Side-chain substitutions in a minibinder for molybdopterin-guanine dinucleotide biosynthesis protein B

The target is molybdopterin-guanine dinucleotide biosynthesis protein B from Paracoccus.

Target sequence: MKVFGVTGQKNSGKTGLTGRLIHEFRARGLSVSAIKHAHCHADIDHEGTDSFHLRAQGAGQVILSTPARWALMTELHAAAEPMLGDLIAQLTPCDLVLIEGYKTAPHPKIECHRPETGRPLLGAGFHIVAVASTGQPQTDLPLLDHDNTSAVADFVWTHAAEVA

Starting binder sequence: NPMARTLRRLLREAQRKAPGYERELEDFFDRMQRAIDDFRRAARRGDERGSQRSADDFEDAQNEFFDRLERIKRRRRQ

A model of the two together, with the target as the first chain:
């Protein structure tokens, strides 16, 4: 199983690229899973749903199961967030896990960049191995075309880390 | 820290272009600098959770800084 990250500044297009990569790797016949870090306190479920209601009444864990999919929601109640390694271990085996966020974790990542954001690159200090940009930022890292999904996917597959 | 140097340059440019907002913009930068310092301390200790929290704090402060810059720019154009 391989792991690779997509990171970048707000509005850099990282979620769009992650989605295009999932579609591309699936088209190549690979199984793909994704992990996304959100550090806001937003609820996972929506007000008015049964799972939201059960959680609001104090259930520490709620499973929602349907014919199409299921989910486990766990309330942390001030407990520490799970580490990325713990989340990867929860996934069923697949060919590739794409990780959006977790920029301090040691997995290799590309940094998405759009010049119009006016924001600086995060830089190589976060295990960033390339920049995928719509422009030509100054960088010592390999520079990829943000909009060339196939070329980015080739780079990702070549540089993804094995999970023991 | 290349990130901190870049943000400091952007802060000074914004302060020159937005007289009257110098302190407000500096407060956002101070938050970013504190988050960088916390990250460096956590990284030196091998504190992975602390490093992630500090990186999240930095990202939040940076987002607020750029959002505020955009609001100031819109007001000046009016």
């Amino acid at each position: 199983m391989k792991v690779f990250g997509v990171t970048g500044q707000k509005n850099s297009g990282k979620t769009g690229l992650t989605g295009r990569l999932i579609h591309e790797f699936r088209a190549r016949g690979l199984s793909v899973s994704a992990i996304k870090h959100a550090h806001c306190h937003a609820d996972i479920d929506h007000e008015g749903t049964d799972s939201f209601h059960l959680r609001a009444q104090g259930a520490g864990q709620v499973i929602l199961s349907t014919p199409a999919r299921w989910a486990l929601m766990t309330e942390l109640h001030a407990a520490a967030e799970p580490m990325l390694g713990d989340l990867i271990a929860q996934l069923t085996p697949c060919d590739l896990v794409l990780i959006e966020g977790y920029k301090t974790a040691p997995h290799p990542k590309i940094e998405c960049h759009r010049p119009e954001t006016g924001r600086p690159l995060l830089g190589a200090g976060f295990h960033i191995v390339a920049v995928a940009s719509t422009g030509q930022p100054q960088t010592d890292l390999p520079l990829l075309d943000h909009d060339n999904t196939s070329a980015v996917a080739d780079f990702v597959w070549t540089h993804a880390a094995e999970v023991a | 820290n290349p990130m901190a140097r870049t943000l400091r340059r952007l802060l000074r440019e914004a302060q020159r272009k937005a007289p009257g907002y110098e302190r407000e913009l500096e407060d956002f930068f101070d938050r970013m600098q504190r988050a960088i310092d916390d990250f460096r301390r956590a990284a030196r200790r091998g504190d992975e959770r602390g490093s992630q929290r500090s990186a999240d704090d930095f990202e939040d402060a940076q987002n607020e800084f750029f959002d505020r810059l955009e609001r100031i720019k819109r007001r000046r154009r009016q």

Every structure and binding outcome described here is computed rather than measured.

The starting binder is the first template, the best design so far against which a new one is judged. The first substitution is Asn63→Ser, in helix 3, where the asparagine rests against target Lys10 and hydrogen-bonds to target Arg119. Computed binding goes down sharply, and no reliable pose emerges. Serine may be too short to reach both partners.

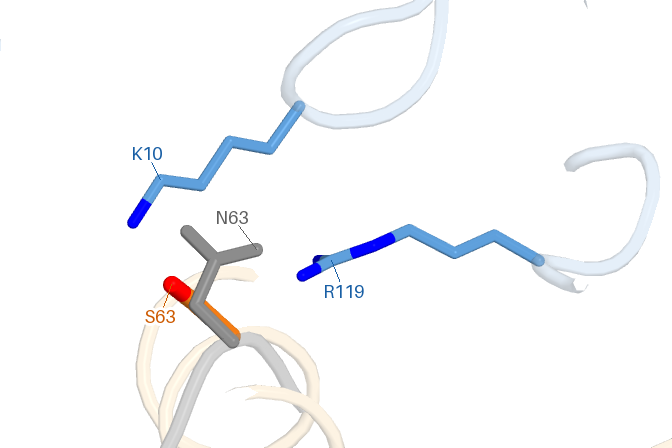
Asn63→Ser overlaid on the template's pose near Lys10 and Arg119, with the old side chain gray, the new one orange and target residues blue. The close-ups each come from a single predicted structure, whose polar contacts are dashed; the text counts only contacts that most of the models share.

The next design combines Glu13→Ile in helix 1 with Arg23→Gly in helix 2; neither original residue touches the target consistently. Predicted affinity increases, and this becomes the template. Ile13 grazes target Gly118 and Pro120, while Gly23 stays clear. Binder Pro2 now packs against target Leu122 and Phe126, and Met3 trades Leu122 for Phe126. Thr6 loosens from Pro120, and binder Asp67 loses its salt bridge to Lys10. Helix 1 may sit better on this nonpolar loop, but neither substitution can be credited alone.

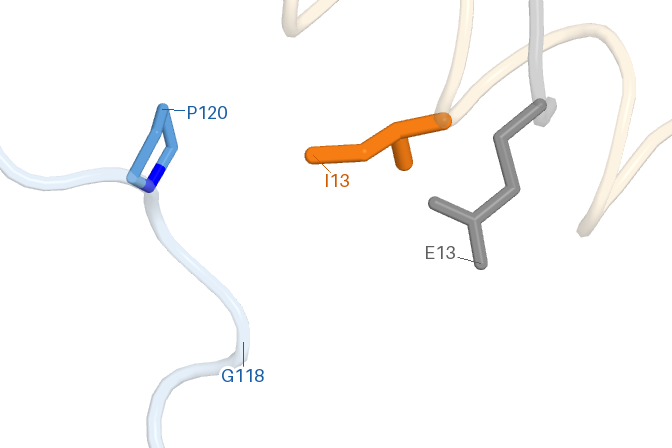
Glu13→Ile beside target Gly118 and Pro120, with the old binder laid onto the new pose.

Arg49→Lys and Asn63→Met come together in helix 3. Arg49 lies against target Ala80 and Met83 and hydrogen-bonds to the Glu81 backbone, while Asn63 bridges Lys10 and Arg119. The design falls far behind in the prediction, with no dependable placement. Lysine keeps the charge but lacks arginine's reach, and methionine is a poor hydrogen-bond partner; either could be responsible.

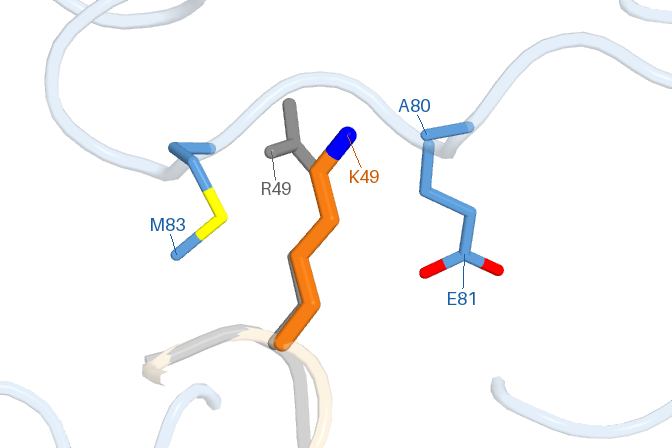
Arg49→Lys overlaid on the template's pose near target Ala80, Glu81 and Met83.

Asp56→Leu replaces a helix 3 residue that both packs against target His39 and hydrogen-bonds to it. This is predicted to weaken binding greatly, leaving the complex ill-defined. Leucine has a similar shape but no polar atoms in its side chain, which suggests that the histidine prefers a polar neighbor here.

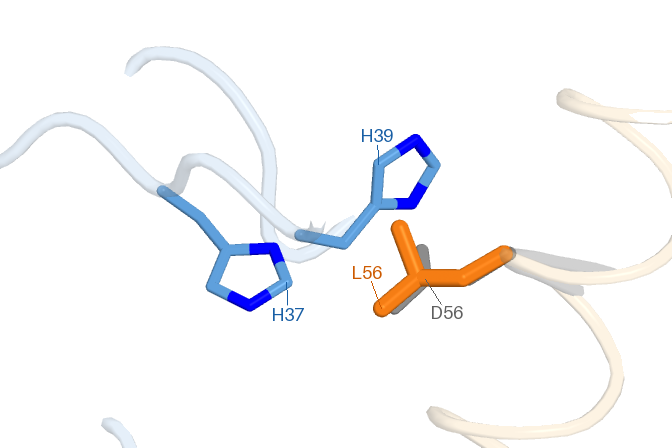
Asp56→Leu overlaid on the template's pose near target His37 and His39.

Pro2→Met and Met3→Val alter the residues covering target Leu122 and Phe126, and Gln62→Phe replaces a helix 3 amide bonded to target Gln9. The result is expected to be a much weaker binder, and its position is uncertain. Disturbed packing at the start of helix 1, the loss of the amide, or both may be to blame.

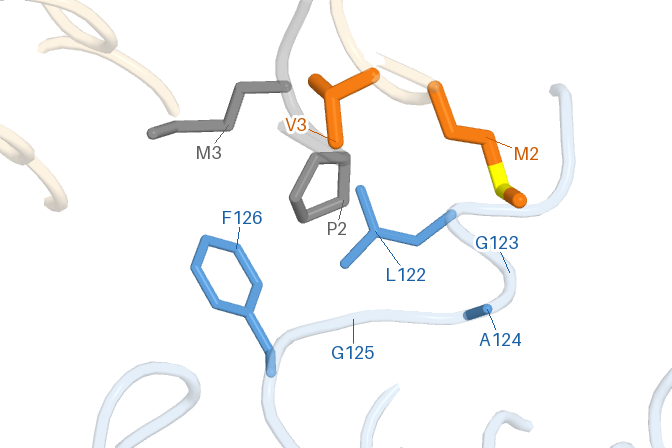
Pro2→Met and Met3→Val overlaid on the template's pose along the target loop from Leu122 to Phe126.

Asp60→Gln changes another helix 3 residue that hydrogen-bonds to target His39. Computed binding is essentially unchanged, and the template stays. Gln60 makes no lasting contact, so the bond from this position appears dispensable.

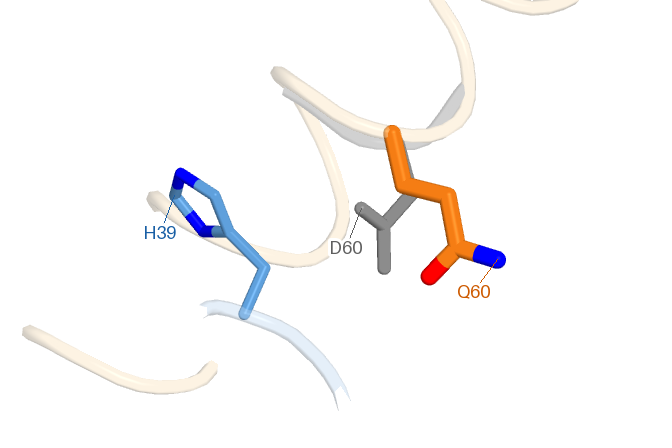
Asp60→Gln beside target His39.

Arg49→Gln, Ala55→Val and Asp56→Ser all lie along helix 3. The original residues meet the target's Ala80, Glu81 and Met83, brush Thr104, and bond to His39, respectively. Predicted affinity decreases steeply, and no convincing complex forms. The shorter side chains at 49 and 56 may miss their partners, and valine favors helices less than alanine does, but these effects cannot be separated.

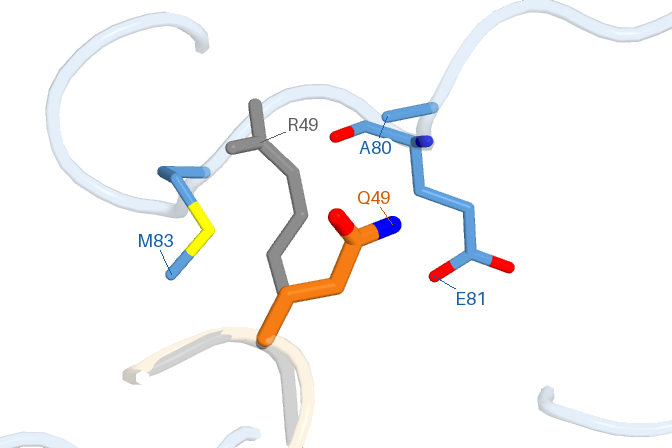
Arg49→Gln overlaid on the template's pose near target Ala80, Glu81 and Met83.

Another helix 3 design carries Glu48→Met, Gln62→His and Phe66→Ala. In the template, Glu48 leans on target Met83, Gln62 bonds to Gln9, and Phe66 covers Arg119 and Pro120. Computed binding drops heavily, without a settled pose. Removing the phenyl ring plausibly leaves a gap over the loop, although the other substitutions may contribute.

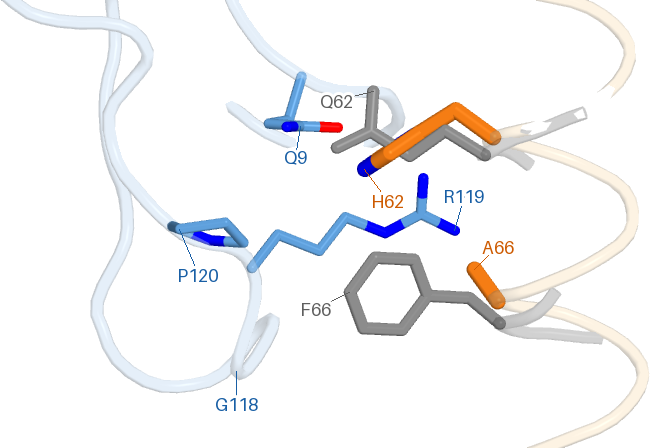
Phe66→Ala and Gln62→His overlaid on the template's pose near target Gln9, Gly118, Arg119 and Pro120.

Leu10→Phe enlarges a helix 1 residue resting on target Pro120, and Asn63→Gly removes the side chain that meets Lys10 and Arg119. Together they are predicted to weaken binding severely, and the binder cannot be placed reliably. The ring might crowd Pro120, but the result also fits the earlier losses without Asn63.

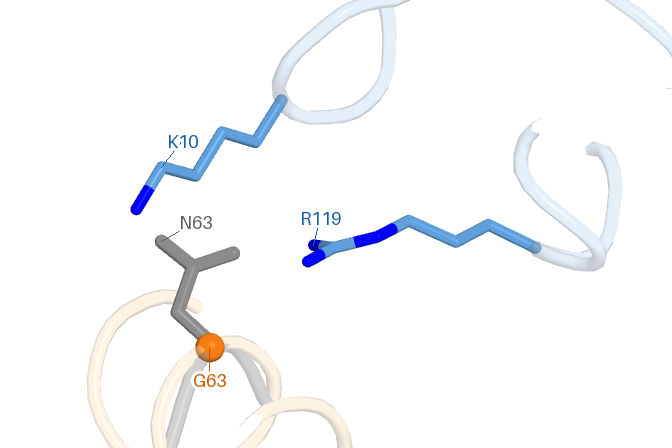
Asn63→Gly overlaid on the template's pose near target Lys10 and Arg119.

Asp60→Tyr and Gln62→Val replace the residues bonded to target His39 and Gln9, respectively. This design comes out far behind in the prediction, with no trustworthy pose. Since glutamine is tolerated at 60, losing the aspartate is an unlikely explanation by itself. Tyrosine's bulk or valine's inability to bond to Gln9 is more plausible.

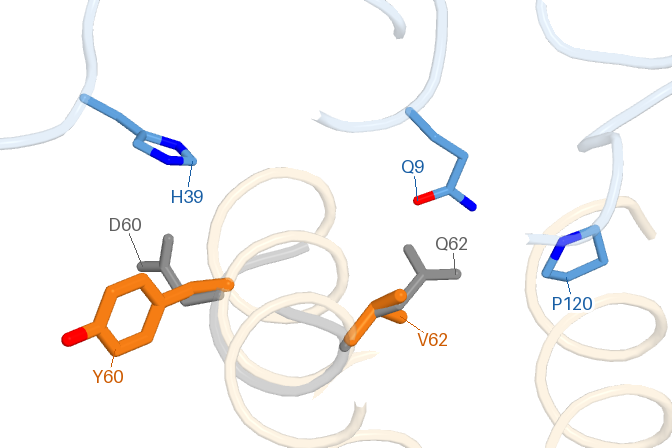
Gln62→Val and Asp60→Tyr overlaid on the template's pose near target Gln9, His39 and Pro120.

Asp60→Pro again changes that partner of target His39. Predicted affinity decreases. Pro60 makes no steady contact, and binder Asp56 also loses its hydrogen bond to His39, although binder Glu59 gains a salt bridge to target Lys14. Proline lacks the backbone NH that a helix needs, so it probably distorts helix 3 and shifts its neighbors.

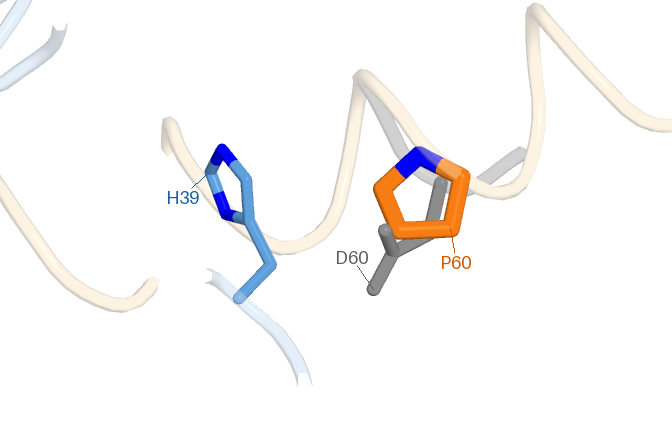
Asp60→Pro beside target His39.

Thr6→Val changes a helix 1 residue that only skims target Pro120, Leu121 and Leu122. Computed binding goes up, and the design takes over as the template. Val6 packs against Leu122, and binder Phe66 extends its contact to target Gly118. Exchanging a hydroxyl for a methyl keeps the branched shape and likely suits the nonpolar leucine surface better.

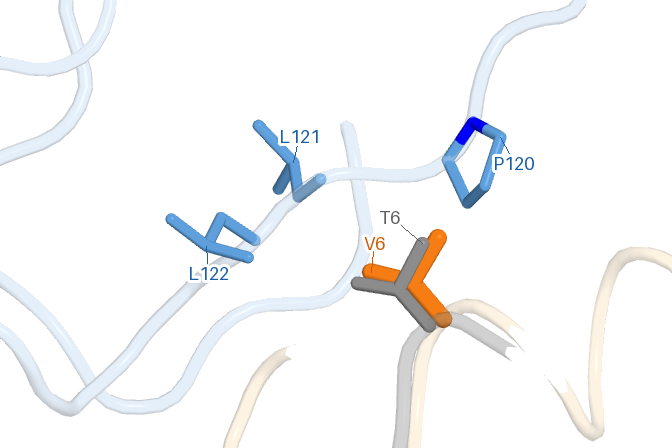
Thr6→Val beside target Pro120, Leu121 and Leu122.

The next design combines Met3→Leu, Phe28→Leu and Gln62→Asn. Met3 rests on target Phe126, Phe28 in helix 2 has no regular target contact, and Gln62 bonds to Gln9. It is expected to be a stronger binder and becomes the template. Leu3 and Asn62 keep the same partners, and Leu28 remains out of contact. The contacts do not explain the gain, and no substitution is tested separately.

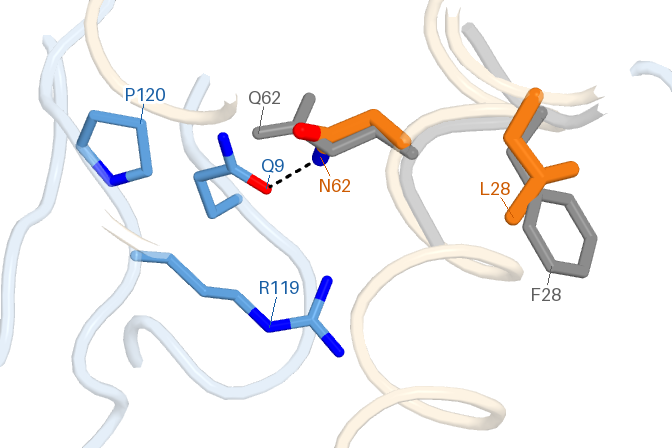
Gln62→Asn and Phe28→Leu, with target Gln9, Arg119 and Pro120.

Arg9→Gln and Arg12→Glu both lie in helix 1. Arg9 packs on target Pro120 and hydrogen-bonds to the Leu121 backbone, whereas Arg12 has no steady partner. Predicted affinity stays about level, and the template is kept. Gln9 of the binder retains the packing but not the bond, Glu12 remains free, and binder Gln52 gains a hydrogen bond to target Thr104. Neither arginine seems essential.

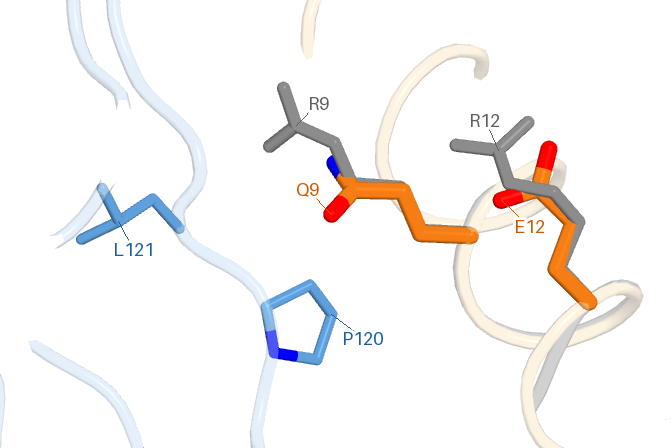
Arg9→Gln and Arg12→Glu, with target Pro120 and Leu121.

Arg49→Asp reverses the charge of the residue lying along target Ala80, Glu81 and Met83. Computed binding goes down markedly. Asp49 only brushes Met83, and binder Pro2 loses its contact with target Leu122. Aspartate is probably too short for this packing, cannot donate the backbone hydrogen bond, and may be repelled by Glu81.

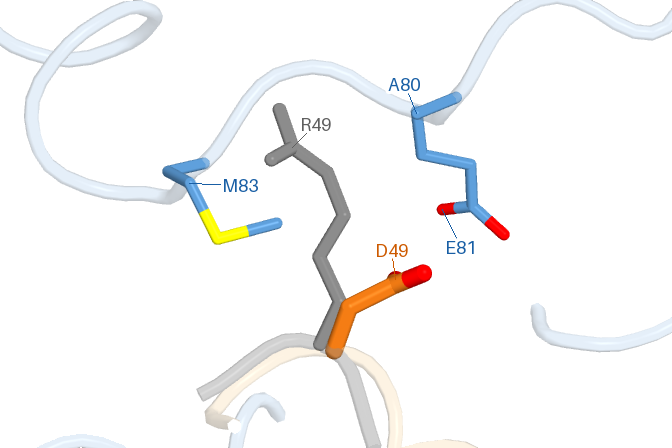
Arg49→Asp beside target Ala80, Glu81 and Met83.

Arg76→Met changes a residue near the end of helix 3 that has no steady target contact. The design comes out even in the prediction and is not adopted. Met76 is likewise away from the target, which probably explains the indifference.

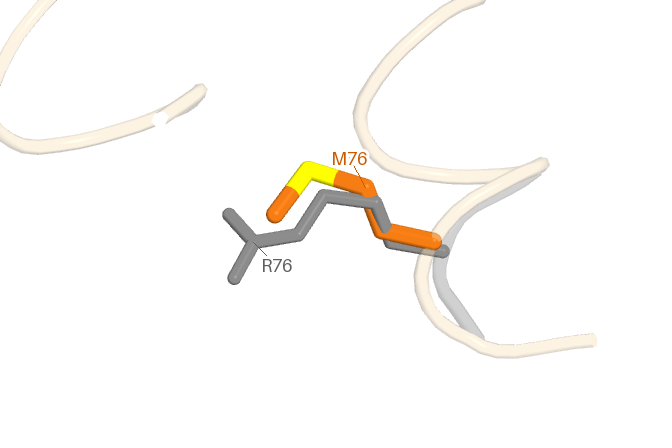
Arg76→Met, with no target residue close enough to be drawn.

The best design overall carries Met3→Leu, Thr6→Val, Glu13→Ile, Arg23→Gly, Phe28→Leu and Gln62→Asn. It is expected to be a far stronger binder than the starting sequence, and its interface is predicted with confidence.

Final binder sequence: NPLARVLRRLLRIAQRKAPGYEGELEDLFDRMQRAIDDFRRAARRGDERGSQRSADDFEDANNEFFDRLERIKRRRRQ

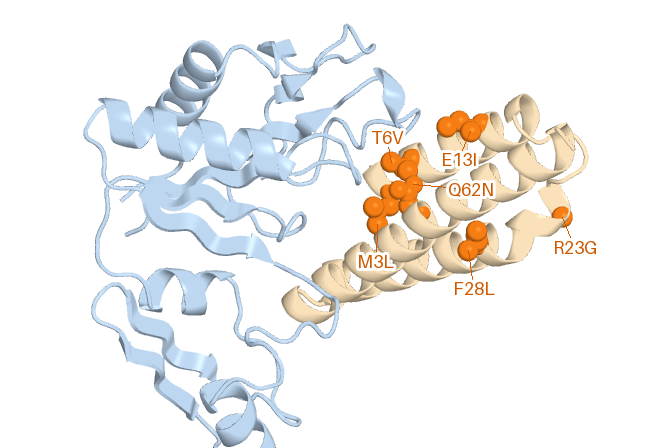
The final complex, with the target pale blue, the binder pale orange and the side chains that differ from the start as orange spheres.

The predictions favor nonpolar cover for the target loop from Gly118 to Phe126. Binder Pro2, Leu3 and Val6 meet Leu122 and Phe126, Leu10 rests on Pro120, and the ring of Phe66 spans Gly118 to Pro120. Of these, only valine at 6 is supported by a single substitution. Binder Arg5 and Arg9 add hydrogen bonds to the loop's backbone, though glutamine can stand in at 9.

Along helix 3, the predictions favor polar side chains of the right reach: arginine at 49 for target Ala80, Glu81 and Met83, aspartate at 56 against His39, and asparagine at 63 for Lys10 and Arg119. An amide at 62 suits target Gln9, although other residue types appear there only in combinations. Binder Glu59 pairs with target Lys103, Gln52 meets His37 and Tyr102, and Phe39 in helix 2 packs on Thr104 and Phe126, but these positions are untested.

Binder positions 12 and 76 appear permissive, and 60 accepts glutamine. The predictions disfavor an acid at 49, leucine at 56, shortening Asn63, and proline at 60 in the middle of the helix.